Side-chain swaps in an antibody Fv directed at a DUF1543 protein

An aspartate set between a tyrosine and an isoleucine marked one loop of the target, a DUF1543 domain-containing protein from Neisseriales. The site also took in a short helix and neighbouring strands. All complex structures, and all effects on binding inferred from them, were computed rather than measured.

Target sequence: MKLFIIHVGYYDYDIGMYELHSQFLVASDTAAAAKAKVMAKDVFKAKQMHIDGIQEINQVEGYSLSLQPSTQHIENKIYNYSEIKAL

Starting Fv: VH: QVQLQESGPGLVKPSETLSVTCTVSGGSISDRFQLWGWIRQPPGKGLEWIGSINSNGRTFYNPSLKSRVTISVDTSKNQFSLKLSSVTAADTAVYYCARSSLELLPELRVLLVKGFDHWGQGTLVTVSS VL: DIQMTQSPSTLSASVGDSVTITCRASQSIVILVAWYQQKPGKAPKLLIYKASTLESGVPSRFSGSGSGTEFTLTISSLQPDDFATYYCQQDFRHPRTFGQGTKLEIK

Predicted complex (target, then binder):
């Protein structure tokens, strides 16, 4: 089980005229499986996204990554713009 | 809390231009990630989307009406307006203005539409000689 | 254009009943459907968006489900306030389109 970042692009004319981008974080055994998981997501289909790139993340700043199953839901921490400025 | 109110003449002669204005209060029409729409309902009938304008000023029109419809914004008055040209009796309807907001999926930073979550009370416009 | 077809057109029910209204899209809209309630002489009120997400302030007896082309609105334990006309609307593509409506009447 590895961590993948799936980079996507899409157009949303309700928001603007330029191509928009997003990223999915996916736990998967292979890049092909990660791609398939992203393409099956409702938001991917609803925005008619396309995949621009796939990263398999195995090491960050000298730390090796190891994914462990969790028996509990753990929320990710998301900092908004105001919170970032206060750091 | 955002509030919307339609105003305009209740009677329009055939072949003339129907004009309705929506006044927005409790919020700014220039706020990002908002879609400002016009929907109409002929008496006793269903709802028809006429068109919308987004926060960037881009307009989207129902193709069935596109040649006759114009939606515009006056940011100084916090208003957006509908003009429908060359009207006939088939254009008799209650005209609603409405707001659709976009909900952020924060992990993805993707915006999804919430539907029309705020509506004016509607104004009846009758097309008659 | 994406056509939205509701069924039934009219539904009679009693207080305390559970009812289901169906909406079918002419092509897949994924989950991008909204449901509205409209009472005579009033503007529509948003109940549900993204097929199953309840708008703030809407009672939990309202629920939505579906994906692709088939969607349902379910009202459990009907209250007197629930007798109204209901509309579905697709938010997938322009032009936005509505179903023709379902009138829910007291039996």
């Amino acid at each position: 089980m590895k961590l993948f970042i799936i980079h996507v692009g899409y157009y949303d004319y309700d928001i603007g005229m330029y191509e928009l981008h997003s990223q999915f974080l996916v736990a998967s055994d292979t890049a092909a499986a990660a791609k398939a998981k992203v393409m099956a997501k409702d938001v991917f289909k609803a925005k008619q996204m396309h995949i621009d790139g796939i990263q398999e993340i195995n090491q960050v700043e000298g730390y090796s990554l190891s994914l462990q199953p969790s028996t509990q839901h753990i929320e990710n921490k998301i900092y908004n713009y105001s919170e970032i400025k206060a750091l | 809390q955002v509030q919307l109110q339609e105003s305009g003449p209740g009677l329009v002669k055939p072949s003339e231009t129907l004009s309705v204005t929506c006044t927005v209060s409790g919020g700014s029409i220039s706020d990002r990630f908002q879609l400002w729409g016009w929907i109409r309902q002929p008496p006793g009938k269903g709802l028809e989307w006429i068109g919308s304008i987004n926060s960037n000023g881009r307009t989207f029109y129902n193709p069935s009406l596109k040649s006759r419809v114009t939606i515009s914004v006056d940011t100084s008055k916090n208003q957006f307006s509908l003009k429908l040209s060359s009207v006939t009796a088939a254009d008799t309807a209650v005209y609603y203005c409405a707001r659709s907001s976009l909900e952020l999926l924060p992990e993805l930073r993707v915006l999804l539409v919430k539907g029309f979550d705020h509506w004016g009370q509607g104004t009846l416009v009758t097309v008659s000689s | 254009d994406i056509q939205m077809t509701q069924s039934p057109s009219t539904l009679s029910a009693s207080v305390g009943d559970s009812v289901t209204i169906t909406c079918r899209a002419s092509q897949s809209i994924v989950i991008l459907v909204a449901w509205y309630q409209q009472k005579p002489g009033k503007a529509p009120k948003l109940l549900i968006y993204k097929a199953s997400t309840l708008e703030s302030g809407v009672p939990s007896r309202f629920s939505g489900s579906g994906s692709g082309t088939e969607f349902t609105l379910t009202i459990s334990s009907l209250q007197p306030d629930d007798f109204a006309t209901y509309y579905c609307q697709q938010d997938f593509r322009h032009p936005r389109t509505f179903g023709q409506g379902t009138k829910l009447e007291i039996k």

Numbering ran sequentially along each chain. Binder residues carry the prefix VH or VL, and unprefixed residues belong to the target. Each trial was built on and compared with the reference, the best design up to that point.

Trial 1 combined VH L105S in CDR-H3, VL I31H in CDR-L1 and VL R93Y in CDR-L3. The old residues packed against V43, rested on D42 and hydrogen-bonded to Q48, respectively. For this binder, the swaps were predicted to hinder binding. No reliable pose emerged, although losing two aliphatic contacts with the helix may have contributed.

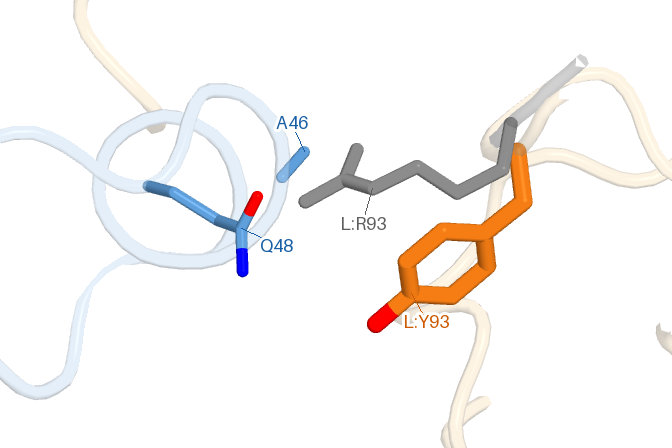
VL R93Y near A46 and Q48, overlaid on the earlier pose, with the old side chain gray, the new one orange and target residues blue. Throughout, dashed lines are the polar contacts of just the one model drawn; the text goes by what most predictions agree on, which may be fewer bonds.

Trial 2 made VH F60L in CDR-H2, VH L105N and VL I31L, replacing residues that lay against Y13, V43 and D42. Due to these swaps, the modelled interaction was undermined. The binder could not be placed with confidence, but a polar asparagine would plausibly suit the nonpolar V43 poorly.

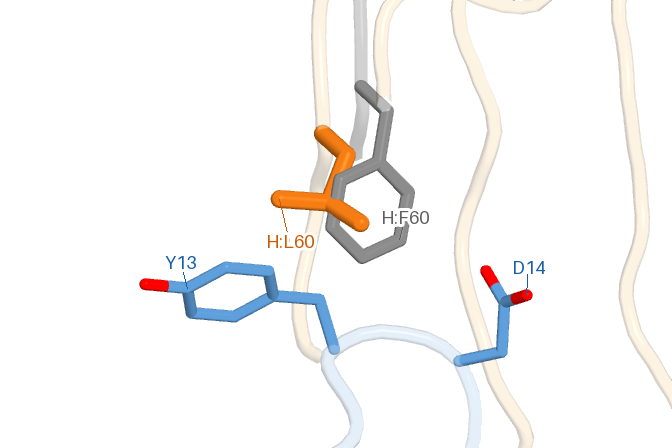
VH F60L beside Y13 and D14.

Trial 3 altered CDR-H3 with VH L102F, VH P106R and VH L112F, where the old residues grazed I15, packed on I78 and leaned on K47. Given these swaps, the binder was expected to bind better. VH F102 covered D14 and I15, VH R106 kept the I78 contact and added a hydrogen bond to its backbone, and VH F112 spanned V43, A46 and K47. The broader rings probably filled space that leucine had left open, though no single swap could be credited. All three entered the reference.

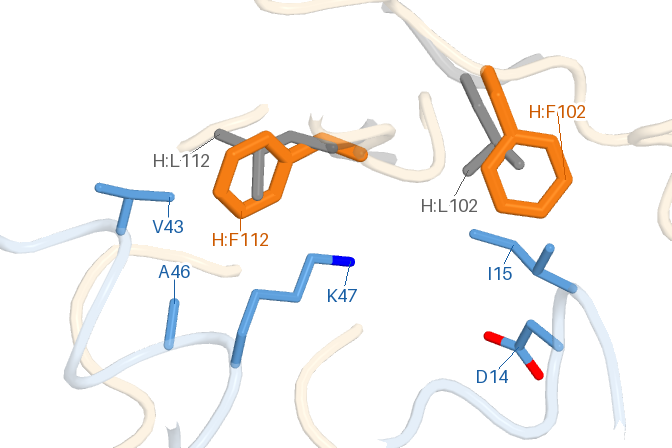
VH L112F and VH L102F among D14, I15, V43, A46 and K47.

Trial 4 introduced VH L35A in CDR-H1, VH L108V and VL R96L. VH L35 packed against D14, and VL R96 formed a salt bridge with it. VH L108 lay on F24 and V43, with its backbone bonded to S22. The set was predicted to hinder binding severely. No dependable pose was found, perhaps because two side chains were shortened while D14 lost a countercharge.

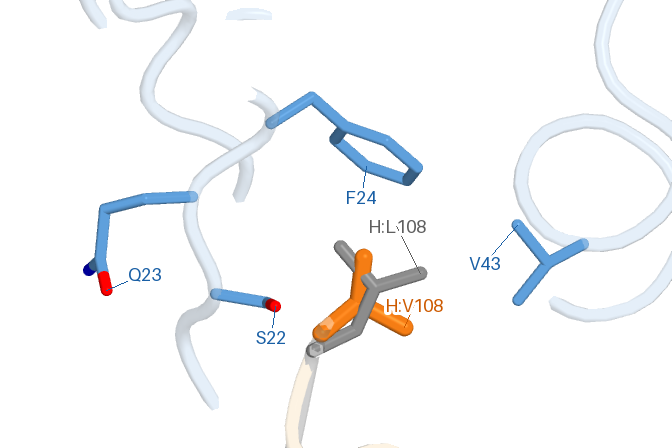
VH L108V near S22, Q23, F24 and V43.

Trial 5 tested VH L35P, VL V30N and VL F92I. The outgoing residues touched D14, the helix at D42, K45 and A46, and the pair A46 and Q48, respectively. The computed interaction was badly undermined, and the pose was uncertain. Proline may have distorted the VH backbone, while the VL swaps may have thinned the nonpolar cover over A46.

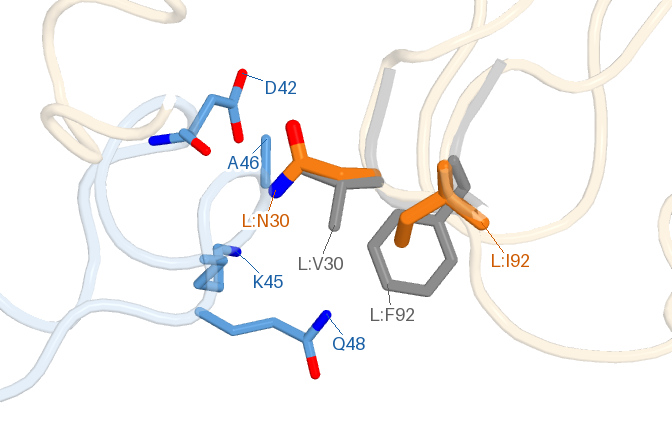
VL V30N and VL F92I, overlaid on the earlier pose, near D42, K45, A46 and Q48.

Trial 6 brought together VH F60L, VH R106I and VH L111G. The first two positions contacted Y13 and I78, while VH L111 packed on I15 and made a backbone hydrogen bond to K47. So altered, the binder was expected to bind much worse. No convincing complex formed in the model. Glycine presumably left I15 less covered and made CDR-H3 more flexible.

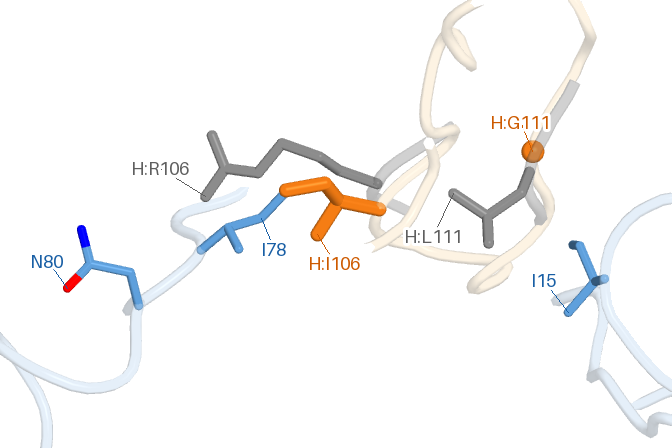
VH L111G and VH R106I with I15, I78 and N80.

Trial 7 comprised VH N56Q, VL V30K and VL R93Q. The asparagine hydrogen-bonded to the I15 backbone, the valine sat on D42, K45 and A46, and the arginine by now only brushed Q48. For this binder, the swaps were predicted to hinder binding greatly. The pose was unresolved, but a lysine close to K45 could have brought repulsion as well as poorer packing.

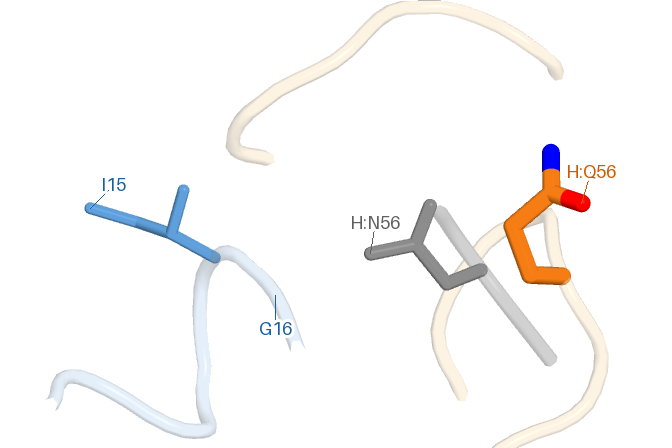
VH N56Q, overlaid on the earlier pose, beside I15 and G16.

Trial 8 made the single swap VH F60M, replacing a ring that packed on Y13. The modelled interaction was essentially undisturbed. Methionine also packed on Y13, while VH N54 gained contact with D14 and VL I31 lost contact with D42. An aromatic ring therefore seemed dispensable here, and the reference kept phenylalanine.

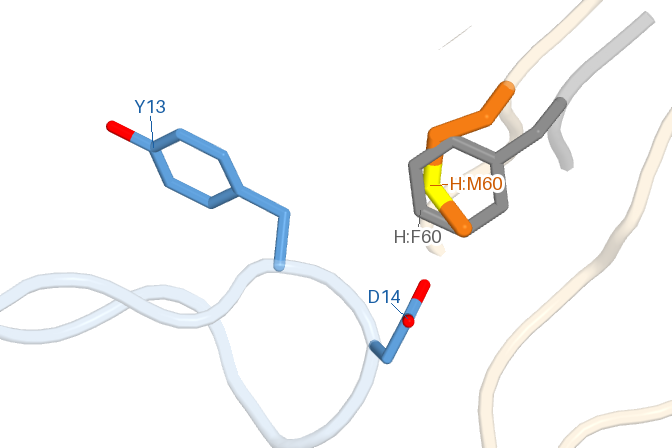
VH F60M beside Y13 and D14.

Trial 9 applied VH F102Y, VH E107S and VH V110L. The old side chains rested on D14 and I15, on I78, and on Y10 and K47, respectively. With these swaps, the binder was expected to bind far worse. No trustworthy pose was obtained. The added hydroxyl or the longer leucine may have crowded a snug fit.

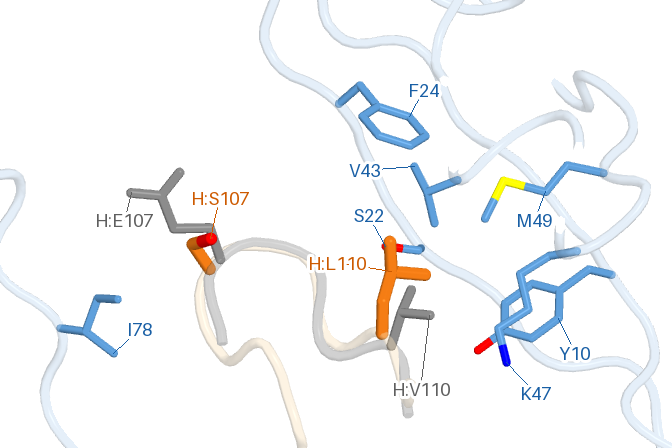
VH V110L and VH E107S among Y10, S22, F24, V43, K47, M49 and I78.

Trial 10 combined VH R106L, VL H94K and VL R96S. VH R106 bonded to the I78 backbone, while VL H94 and VL R96 held D14 by a hydrogen bond and a salt bridge. The combination was predicted to hinder binding heavily. With no reliable pose the cause remained unclear, though both arginines' polar contacts were presumably forfeited.

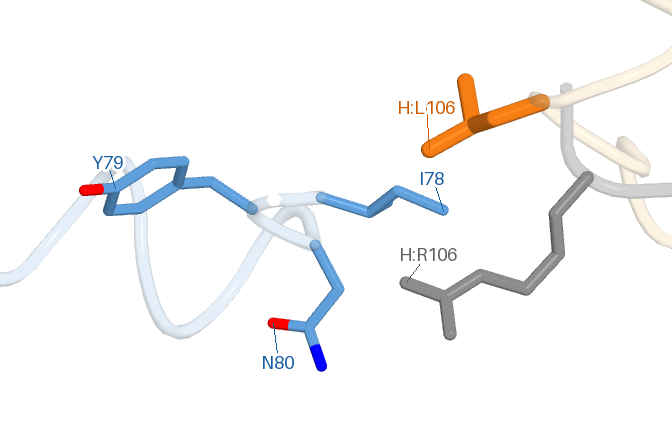
VH R106L near I78, Y79 and N80.

Trial 11 made VH F102L, VH L105N and VH L111G, at positions that touched D14 and I15, V43, and I15 and K47, respectively. Due to these swaps, the computed interaction was strongly undermined. The binder found no settled placement, possibly because two side chains covering I15 shrank at once.

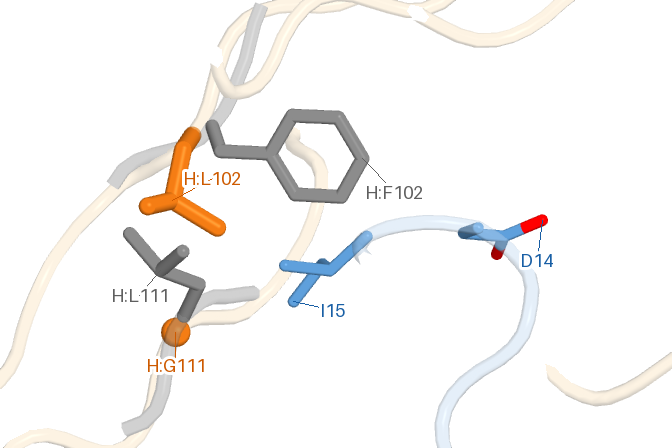
VH L111G and VH F102L beside D14 and I15.

Trial 12 tested VL H94K alone, replacing the histidine that hydrogen-bonded to D14. Given this swap, the binder was expected to bind better. The lysine formed a salt bridge with D14, and its full positive charge probably suited the carboxylate better than a largely neutral histidine. The loss in trial 10 thus likely involved the accompanying swaps. VL K94 joined the reference.

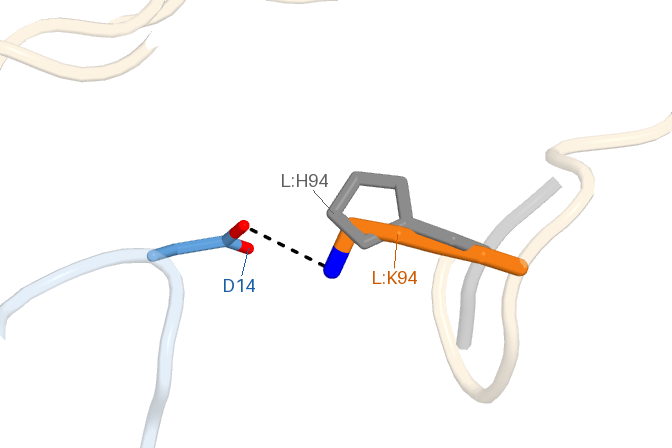
VL H94K beside D14.

Trial 13 introduced VH L35F, VH F102I and VL K94F. All three old residues met D14, the lysine through its salt bridge, and VH F102 also covered I15. For this binder, the swaps were predicted to hinder binding markedly. No credible pose resulted. Surrounding the carboxylate with nonpolar bulk while removing a countercharge was a plausible cause.

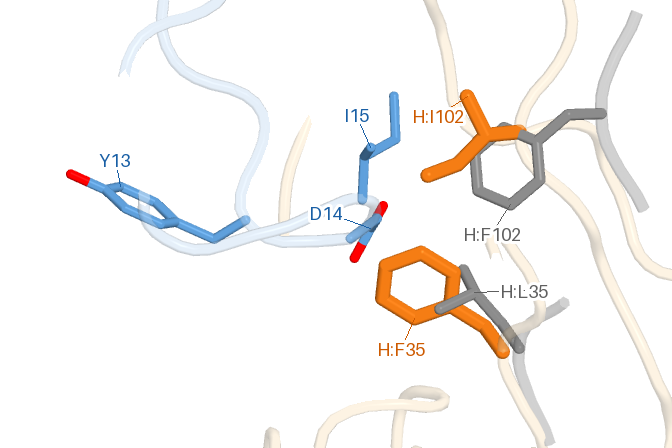
VH F102I and VH L35F, overlaid on the earlier pose, near Y13, D14 and I15.

Trial 14 comprised VH S55M, VH F116I and VL I31F. Neither VH residue had a stable target contact, and VL I31 packed on D42. The modelled interaction was reinforced. VL F31 reached both D42 and A46, VH M55 grazed I15, and VH I116 still made no steady contact. VH N54 gained a hydrogen bond to the D14 backbone, while the links from VH N56 to I15, VH E107 to I78 and VL R96 to D14 were lost. Wider coverage of the helix may have helped, although the swaps were not separated. All three were carried forward.

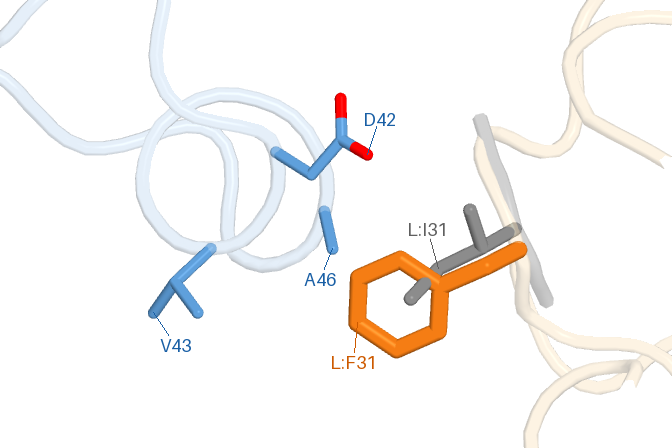
VL I31F against D42, V43 and A46.

Trial 15 made only VL F31R, removing the ring that lay on D42 and A46. With this swap, the binder was expected to bind much worse. No confident placement emerged, even though arginine might have paired with D42. This patch apparently favored packing over charge complementarity, perhaps because K45 and K47 lay nearby.

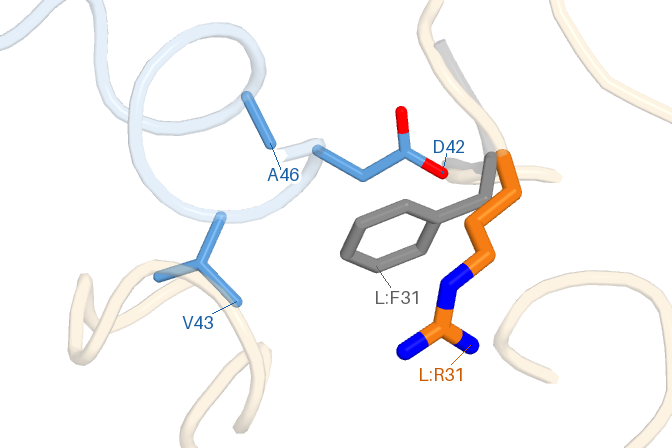
VL F31R, overlaid on the earlier pose, near D42, V43 and A46.

Trial 16 applied VH L108I, VL F31L and VL R93Y. VH L108 contacted S22, F24 and V43, VL F31 covered D42 and A46, and VL R93 skimmed Q48. The set was predicted to hinder binding. VH I108 and VL Y93 reproduced the old contacts, and VH V110 gained V43 and M49, but VL L31 no longer reached A46. That lost contact was the most visible candidate for the decline.

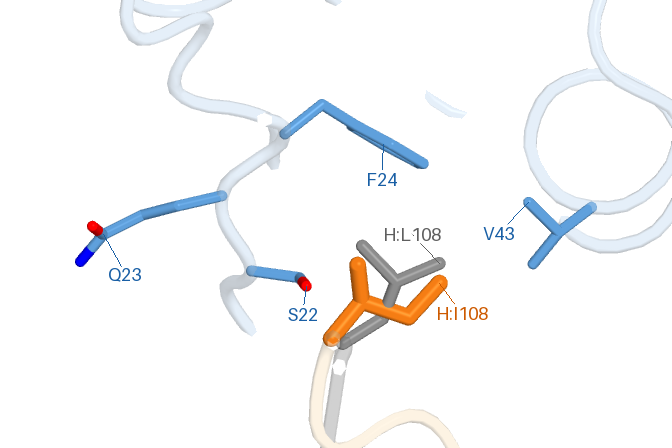
VH L108I near S22, Q23, F24 and V43.

Trial 17 combined VH L105F, VH L111F and VH F112V. The first position by now only grazed V43, the second engaged I15 and K47, and the third spanned V43, A46 and K47. Due to these swaps, the computed interaction was severely undermined. VH F111 preserved its contacts, but VH F105 made no steady ones and VH V112 merely brushed K47. Uncovering the helix probably outweighed contacts gained elsewhere with M17, M49 and I78.

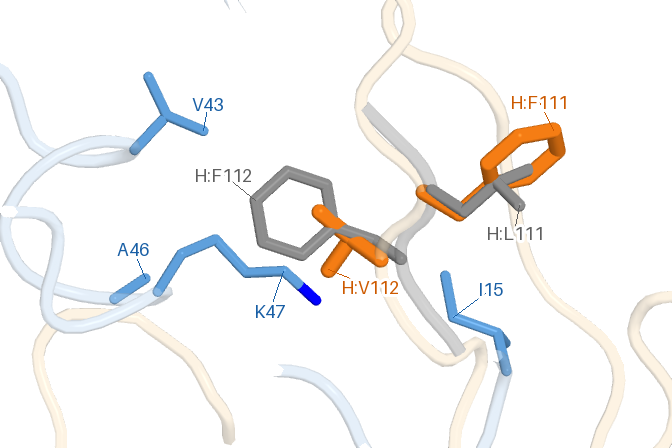
VH L111F and VH F112V among I15, V43, A46 and K47.

The best design was that of trial 14, carrying VH S55M, VH L102F, VH P106R, VH L112F, VH F116I, VL I31F and VL H94K. It was predicted to bind far better than the starting Fv, with moderate confidence in the modelled interface.

Final Fv: VH: QVQLQESGPGLVKPSETLSVTCTVSGGSISDRFQLWGWIRQPPGKGLEWIGSINMNGRTFYNPSLKSRVTISVDTSKNQFSLKLSSVTAADTAVYYCARSSFELLRELRVLFVKGIDHWGQGTLVTVSS VL: DIQMTQSPSTLSASVGDSVTITCRASQSIVFLVAWYQQKPGKAPKLLIYKASTLESGVPSRFSGSGSGTEFTLTISSLQPDDFATYYCQQDFRKPRTFGQGTKLEIK

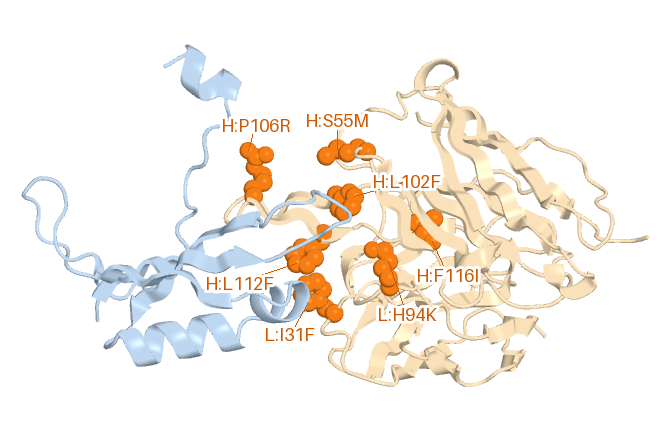
The final complex, with the target pale blue, the binder pale orange and side chains that differ from the start as orange spheres.

At the target loop, the predictions favored a positive charge facing D14, supplied by VL K94, with VH N54 bonding to the backbone. Nonpolar packing surrounded these links, with VH L35 and VH F102 on D14 and VH F33, VH F102 and VH L111 on I15. Either phenylalanine or methionine served at VH 60 against Y13. On the helix, they favored broad aromatic side chains at VL 31 and VH 112, together with VL V30, VL L32 and VL F92 around A46. Aliphatic VH L108 and VH V110 covered F24 and Y10, and CDR-H3 made backbone hydrogen bonds to S22 and K47.

The clearest swap to avoid was arginine at VL 31. The predictions also disfavored shrinking the side chains over I15 or the helix, making VL 30 polar, and removing positive charge near D14, although these lessons came from combined swaps and were less certain.